# Substitutions in a 64-residue minibinder against a type I restriction endonuclease subunit S

The target was subunit S of a type I restriction endonuclease from Actinomycetota, the subunit that gives such enzymes their DNA sequence specificity. The sequence used may be a single domain of it.

Target: MVDYLDDYTYEGDYLLVAEDGENLRSRKNPIANAASGKFRVNNHAHVIAESEKCNLVFLRHLLNMTDISAYVTGSTQPKLSQSNLCAMKLPLPSMAEQNAIANVLSLFDRKIELNNQLNDYLLAA

The site was mostly greasy. Its helices presented Phe58, His61, Leu62, Met65, Glu97, Ala100, Ile101, Val104, Leu105 and Phe108, and its loops added Thr66, Pro91 and Pro93. A binder therefore had to cover a broad nonpolar surface with side chains that fit it, while coping with few polar groups, among them the acid Glu97.

Starting binder: MEVEILANGKYVRIGDFYFRNKDYEPDEDAEDLERELKELSDRELFIFLLFRGFRLVTEEEVEE

The predicted pose of the binder on its target:
Amino acid sequence: MVDYLDDYTYEGDYLLVAEDGENLRSRKNPIANAASGKFRVNNHAHVIAESEKCNLVFLRHLLNMTDISAYVTGSTQPKLSQSNLCAMKLPLPSMAEQNAIANVLSLFDRKIELNNQLNDYLLAA
Amino acid sequence: MEVEILANGKYVRIGDFYFRNKDYEPDEDAEDLERELKELSDRELFIFLLFRGFRLVTEEEVEE
Repeated sequence: MVDYLDDYTYEGDYLLVAEDGENLRSRKNPIANAASGKFRVNNHAHVIAESEKCNLVFLRHLLNMTDISAYVTGSTQPKLSQSNLCAMKLPLPSMAEQNAIANVLSLFDRKIELNNQLNDYLLAA
Repeated sequence: MEVEILANGKYVRIGDFYFRNKDYEPDEDAEDLERELKELSDRELFIFLLFRGFRLVTEEEVEE
């Protein structure tokens, strides 16, 4: 697998975490987003692959609900460096716990996605 | 989901899941915990409890 930022450098399932921008402080939109399939990533996002210590679905929800302000630097241009991202002391329970929680949270995500698809259909009609 | 505070905040149940506060202090005010939990959506509950020091336990591990 090639981990480069070019035309389409990634294939598979990953988690993208914002590296910079006002959203790191405002949190108006999620800072961690799932990415699947074939894609490329610009230099404004960290790319995280699943590991033996971390379920990506769980981590996505964890990061999006976590106050990370202590790890964000810069006053006019907020940045979350790779070293600060790696230094985060997140409550990472056992993989069994992560998987159990992720399964529940995925059911909520699935219901929301189905409702959005239905709404899009009704609006197009 | 149904949310229940047990043993004055030492445990919290969310549906079929039970959580124990590993840092529970006998003088804690369960009223504050209850108020915070009421403001959260179902998906927020799990992550909130983890940050408050709660961890999953089985129903058999819940005392009282």

This starting sequence had no confidently predicted placement on the target. Each design below changed the best sequence so far, called the parent sequence. The structures are computed, and every effect reported rests on an interface score from a structure prediction model, not on a measurement.

## 1. L56I

The first substitution replaced Leu56, in the loop after the binder's second helix, with isoleucine. The design was a poorer predicted binder than the parent sequence, which was kept. Neither version had a reliable placement, so no contact could account for the drop. The two side chains are equal in size and greasiness and differ only in branching, so shape may have mattered.

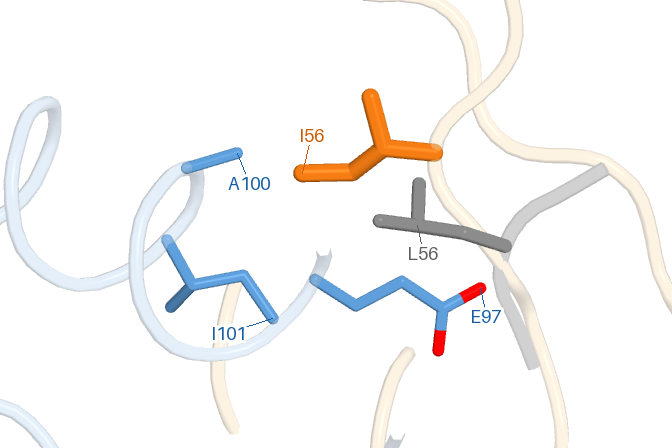
Close-up of L56I near target residues Glu97, Ala100 and Ile101, with the old side chain in gray, the new one in orange and the target's residues in blue. Throughout, dashed lines are the polar contacts of just the one model drawn; some don't hold up in repeat predictions, and the text doesn't count them.

## 2. I47T

Ile47, in the binder's second helix, became threonine. As a predicted binder the design was on a par with the parent sequence, which stayed in place. Threonine is smaller and more polar than isoleucine, a change that would be expected to cost something against a greasy surface. With no dependable pose before or after, the contacts could not show whether residue 47 faced the target at all.

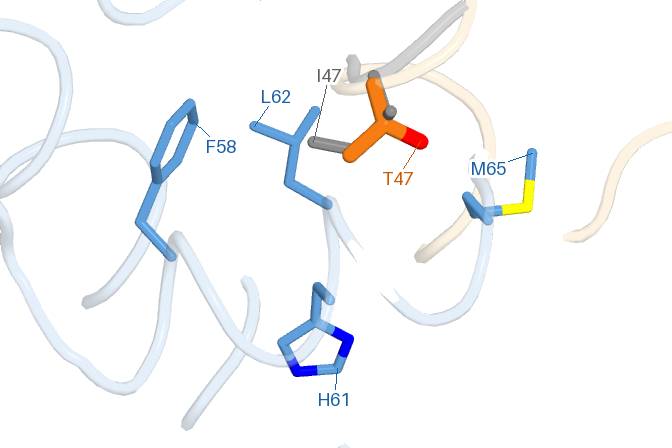
Close-up of I47T near target residues Phe58, His61, Leu62 and Met65.

## 3. R55Q

Arg55, next to Leu56 in the same loop, was exchanged for glutamine. This gave a poorer predicted binder, and the parent sequence was retained. The substitution removed a positive charge but kept a polar side chain, so the charge may have been useful. The model placed neither version confidently, and no contact was available to support that inference.

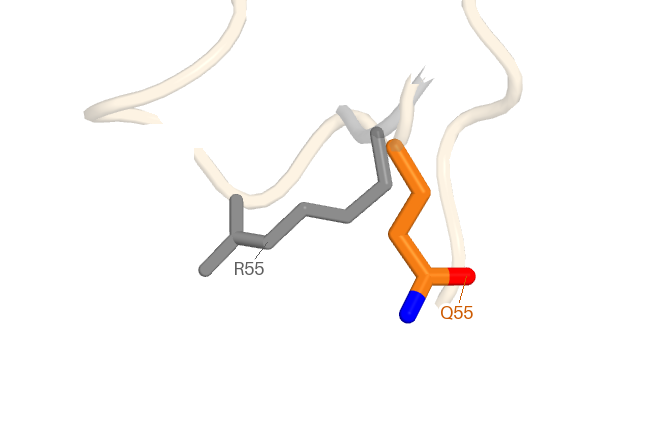
Close-up of R55Q, with the old binder laid onto the new pose; no target residue is close enough to be drawn.

## 4. F54Y

In the same loop, Phe54 was replaced by tyrosine, which adds a hydroxyl group to the ring. The design was a better predicted binder and became the new parent sequence. Tyr54 itself made no lasting contact with the target, so the gain did not come from a visible new interaction there. A more polar ring may simply suit a position that does not bury itself against the target.

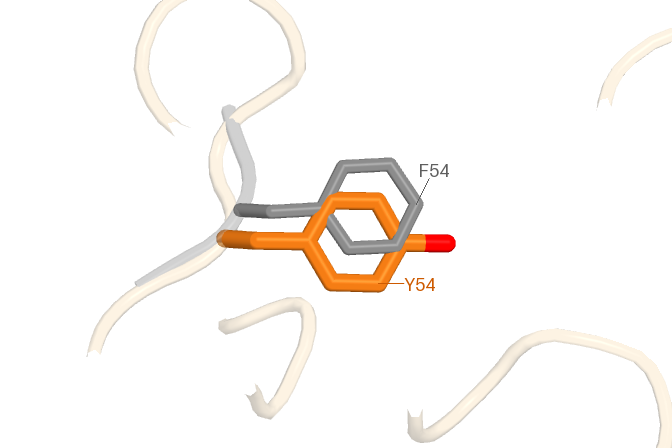
Close-up of F54Y; no target residue is close enough to be drawn.

## 5. F46L

Phe46, in the second helix, became leucine. The result was a poorer predicted binder, and the parent sequence carried on. In the parent, Phe46 lay against the target's Ile101 and Val104, two greasy helix residues. With leucine the confident placement disappeared. Leucine is also nonpolar but smaller and not aromatic, so it probably filled this part of the surface less well.

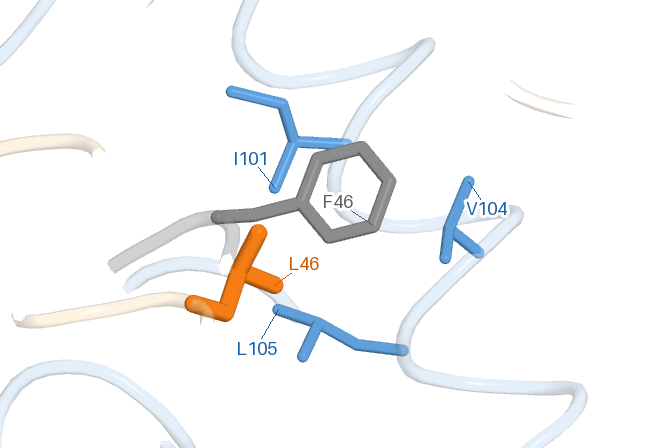
Close-up of F46L near target residues Ile101, Val104 and Leu105.

## 6. L56V

Position 56 changed again, this time from leucine to valine. The design was a far poorer predicted binder, and Leu56 was kept. In the parent sequence, the backbone of residue 56 hydrogen-bonded to the target's Glu97, and the leucine side chain rested against the same residue. Neither contact could be relied on with valine, because the predicted placement was lost. Valine is shorter than leucine, and isoleucine had also done worse here, so this spot seems to need leucine's particular size and shape.

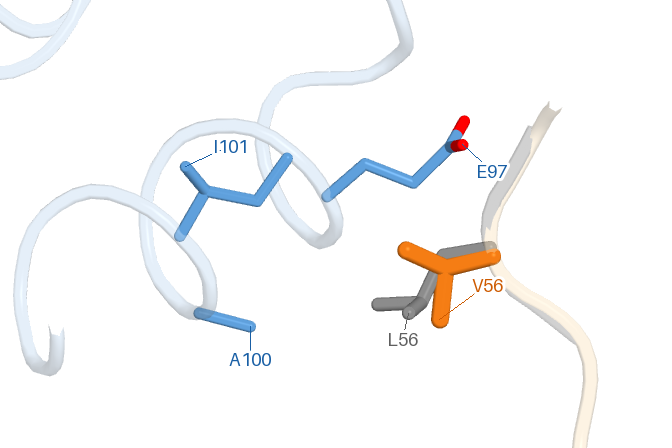
Close-up of L56V, with the variant laid onto the earlier design's pose, near target residues Glu97, Ala100 and Ile101.

## 7. R43D

Arg43, near the start of the second helix, was replaced by aspartate, reversing its charge. This design was a better predicted binder than its parent and was carried forward. Both side chains touched the target's Phe108, so that contact survived the change. Elsewhere, the binder's Ile47 gained a contact with the target's His61. Aspartate is much shorter than arginine, and the smaller group may have let the helix sit more comfortably, although the contacts do not prove it.

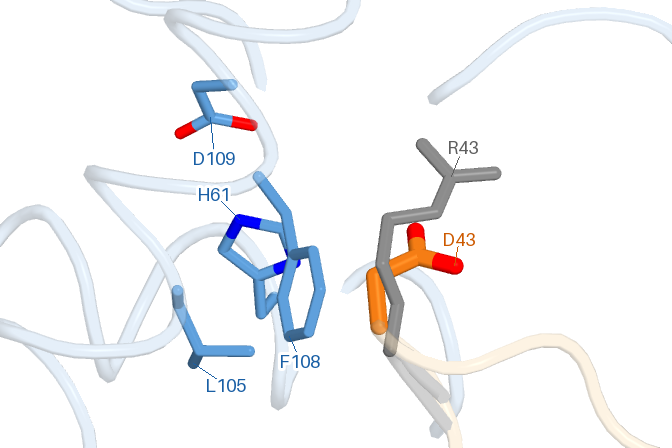
Close-up of R43D near target residues His61, Leu105, Phe108 and Asp109.

## 8. D32K

Asp32, in the binder's first helix, became lysine, another full reversal of charge. The design matched the parent sequence as a predicted binder, and the parent was kept. Neither aspartate nor lysine held a steady contact with the target. That fits the result: away from the interface, even a large change in charge had little to act on.

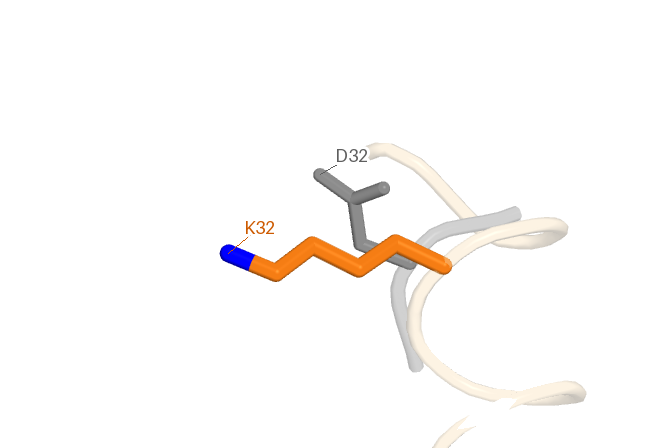
Close-up of D32K; no target residue is close enough to be drawn.

## 9. E44D

Glu44, beside Asp43 in the second helix, was shortened to aspartate. It made a poorer predicted binder, so the glutamate stayed. Both residues carry a negative charge, and both lay against the target's Met65. What differed was length: aspartate has the shorter side chain and probably covered the methionine less fully.

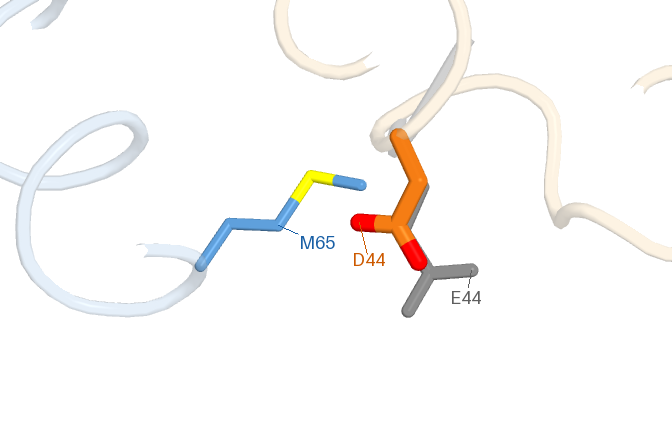
Close-up of E44D near target residue Met65.

## 10. D43I

At position 43, the aspartate introduced earlier was replaced by isoleucine. The design was a far poorer predicted binder, and Asp43 was retained. Asp43 had touched the target's Phe108, but with isoleucine no trustworthy placement remained. A greasy residue might look like a natural partner for phenylalanine. Here, though, losing the charge apparently cost more than any added nonpolar contact could return.

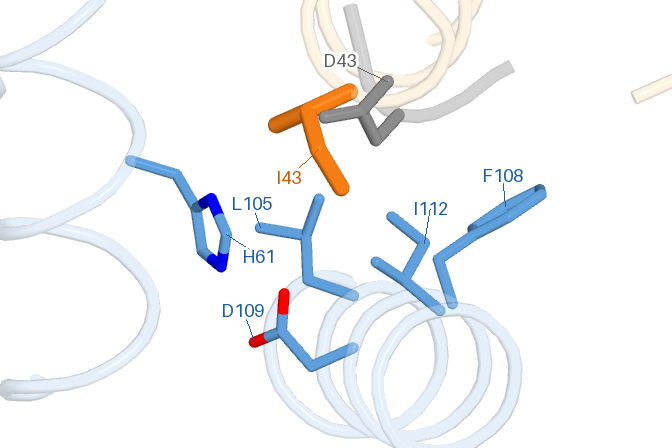
Close-up of D43I near target residues His61, Leu105, Phe108, Asp109 and Ile112.

## 11. E44K

Glu44 was next changed to lysine, which swapped a negative charge for a positive one. The design was a better predicted binder and replaced its parent. Lysine kept the contact with the target's Met65, and the binder's Phe51 gained a contact with the same methionine. Lysine has a long, flexible chain with a charged end, so it could plausibly cover Met65 while its charge stayed in water.

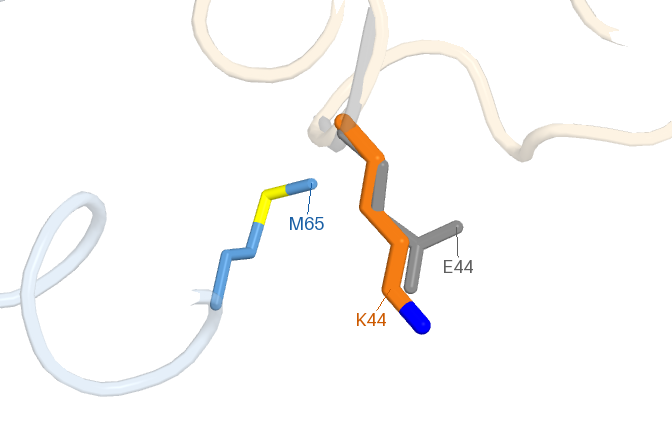
Close-up of E44K near target residue Met65.

## 12. D27N

Asp27, in a loop ahead of the first helix, became asparagine. As a predicted binder the design was level with the parent sequence, which remained in use. The two side chains are close in size, and the substitution mainly removed a negative charge. Neither held a lasting contact with the target, which is consistent with the lack of effect.

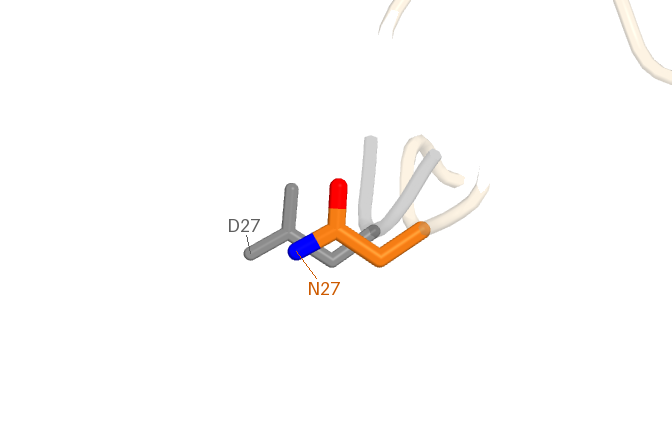
Close-up of D27N; no target residue is close enough to be drawn.

## 13. F46W

Phe46 was replaced by tryptophan, a larger aromatic residue. This was a far poorer predicted binder, and the phenylalanine was kept. Phe46 still rested against the target's Ile101 and Val104 in the parent, whereas the tryptophan version had no dependable placement. Leucine, which is smaller, had also done worse. Together the two results suggest a space sized for phenylalanine, with tryptophan probably too bulky.

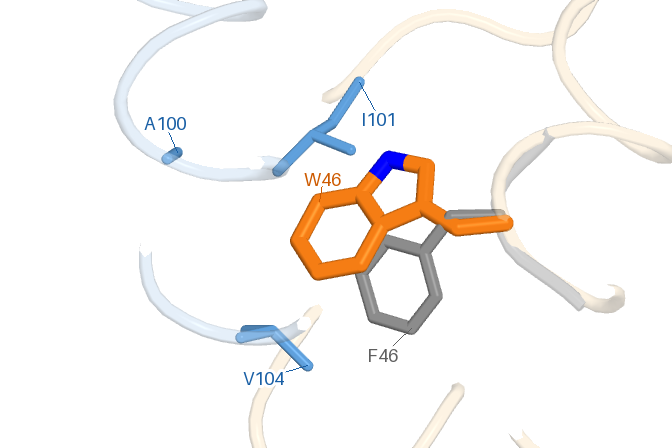
Close-up of F46W near target residues Ala100, Ile101 and Val104.

## 14. K44M

Lys44 became methionine, which is also long and flexible but has no charge. The design was a far poorer predicted binder, so lysine stayed at position 44. Lysine's contact with the target's Met65 gave way to a model with no confident placement. Length alone was evidently not enough, and the charged end of the side chain probably mattered too.

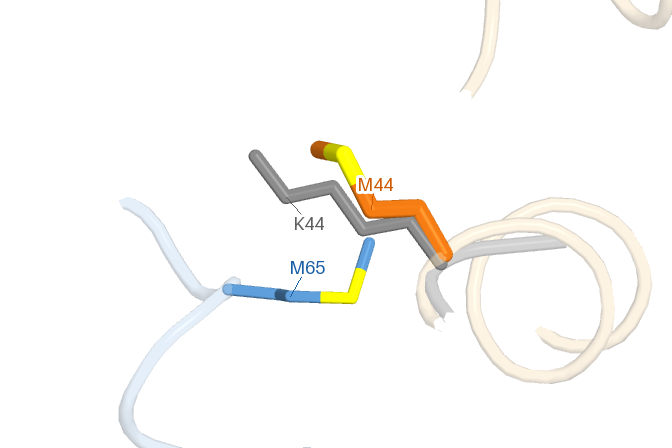
Close-up of K44M near target residue Met65.

## 15. L50V

Leu50, further along the second helix, was trimmed to valine. The design was a better predicted binder and became the parent sequence. Leu50 had touched the target's Phe58, Pro91 and Pro93, while Val50 kept only Pro91. In exchange, the binder's Ile47 gained a contact with the target's Leu105, and Arg55 gained one with Glu97, a pairing of opposite charges. The smaller side chain may have let the helix settle in a way that helped its neighbors.

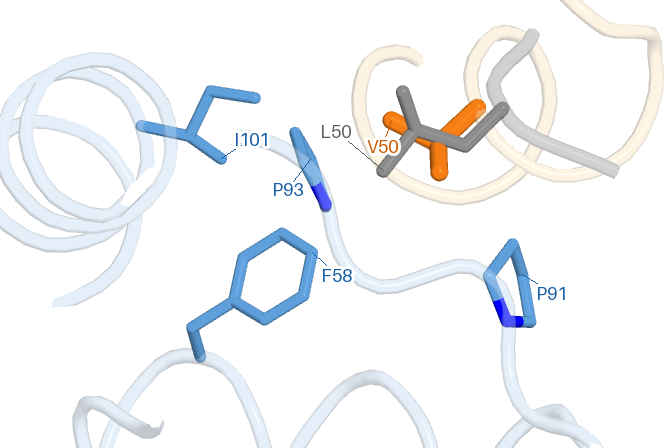
Close-up of L50V near target residues Phe58, Pro91, Pro93 and Ile101.

## 16. K44Y

Tyrosine took the place of Lys44. It made a far poorer predicted binder, and the lysine was kept once more. The target's Met65 was still in contact with the new side chain, so the listed contacts do not explain the size of the loss. Tyrosine is bulky, rigid and uncharged, and any of these differences from lysine could have contributed.

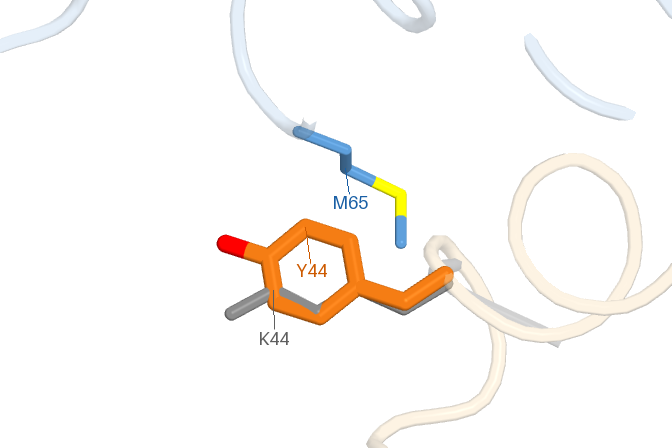
Close-up of K44Y near target residue Met65.

## 17. F51I

Phe51, next to Val50 in the second helix, was replaced by isoleucine. The design was a better predicted binder and was carried forward. Phe51 had reached the target's Leu62, Met65, Thr66 and Pro91, and Ile51 kept only Leu62 and Met65. Meanwhile the binder's Phe19, on its third strand, gained a contact with the target's Ile101. A smaller greasy residue may have relieved crowding and allowed the strand to come into play.

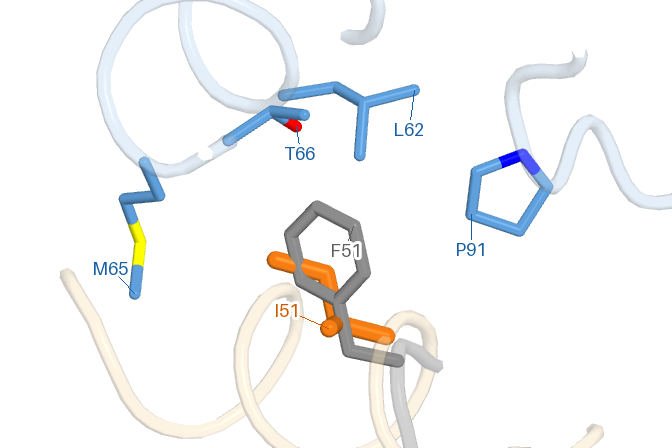
Close-up of F51I near target residues Leu62, Met65, Thr66 and Pro91.

## 18. A7K

Ala7, in a loop near the start of the binder, became lysine. The design performed like the parent sequence as a predicted binder, and the alanine was kept. Neither side chain settled against the target. The added length and charge therefore had no evident partner there.

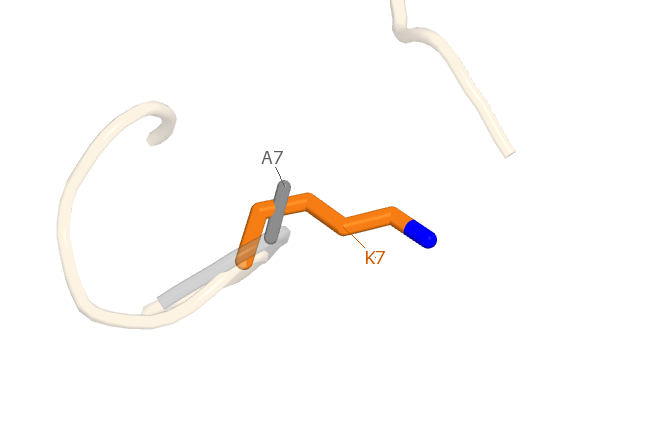
Close-up of A7K; no target residue is close enough to be drawn.

## The best design

The best design was the one that F51I produced. It carried F54Y/R43D/E44K/L50V/F51I relative to the start, was a far better predicted binder, and had a confidently predicted interface.

Final binder: MEVEILANGKYVRIGDFYFRNKDYEPDEDAEDLERELKELSDDKLFIFLVIRGYRLVTEEEVEE

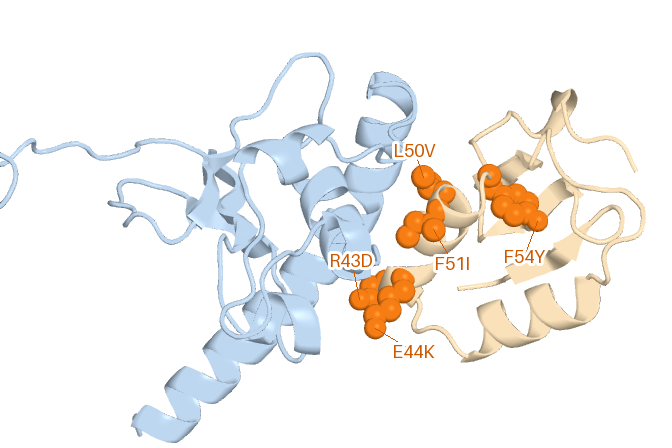
The whole final complex, with the target in pale blue, the binder in pale orange and the side chains that differ from the start as orange spheres.

## What this target wants from a binder

The predictions favor a binder that lays its second helix and the loop after it along the target's greasy surface. In the final model Ile47 was the most connected residue, touching the target's Phe58, His61, Leu62, Met65 and Leu105. A nonpolar side chain looks natural there, but threonine was tried only before a reliable pose existed, so the need for isoleucine remains unproven.

Position 46 favored phenylalanine, against the target's Ile101 and Val104, over both leucine and tryptophan. Position 56 favored leucine, near Glu97 and Ile101, over isoleucine and valine. At positions 50 and 51 the modest side chains valine and isoleucine did better than leucine and phenylalanine, even though they touched fewer target residues themselves. Fit across the whole interface seemed to count for more than the reach of one residue.

The edge of the helix called for charge. Aspartate was the best of three residues at position 43, beside the target's Phe108. At position 44, over Met65, lysine beat glutamate, and aspartate, methionine and tyrosine all fell short of the parent they were compared with. Arginine at position 55 is a sensible choice near Glu97, although its one comparison, with glutamine, also came before a reliable pose. Tyrosine was preferred to phenylalanine at position 54 for reasons the contacts leave open.

The predictions therefore advise against greasy replacements at positions 43 and 44, extra bulk at position 46, and branched substitutes for leucine at position 56. Positions 7, 27 and 32, which made no steady contact, offered little to gain from the single change tried at each.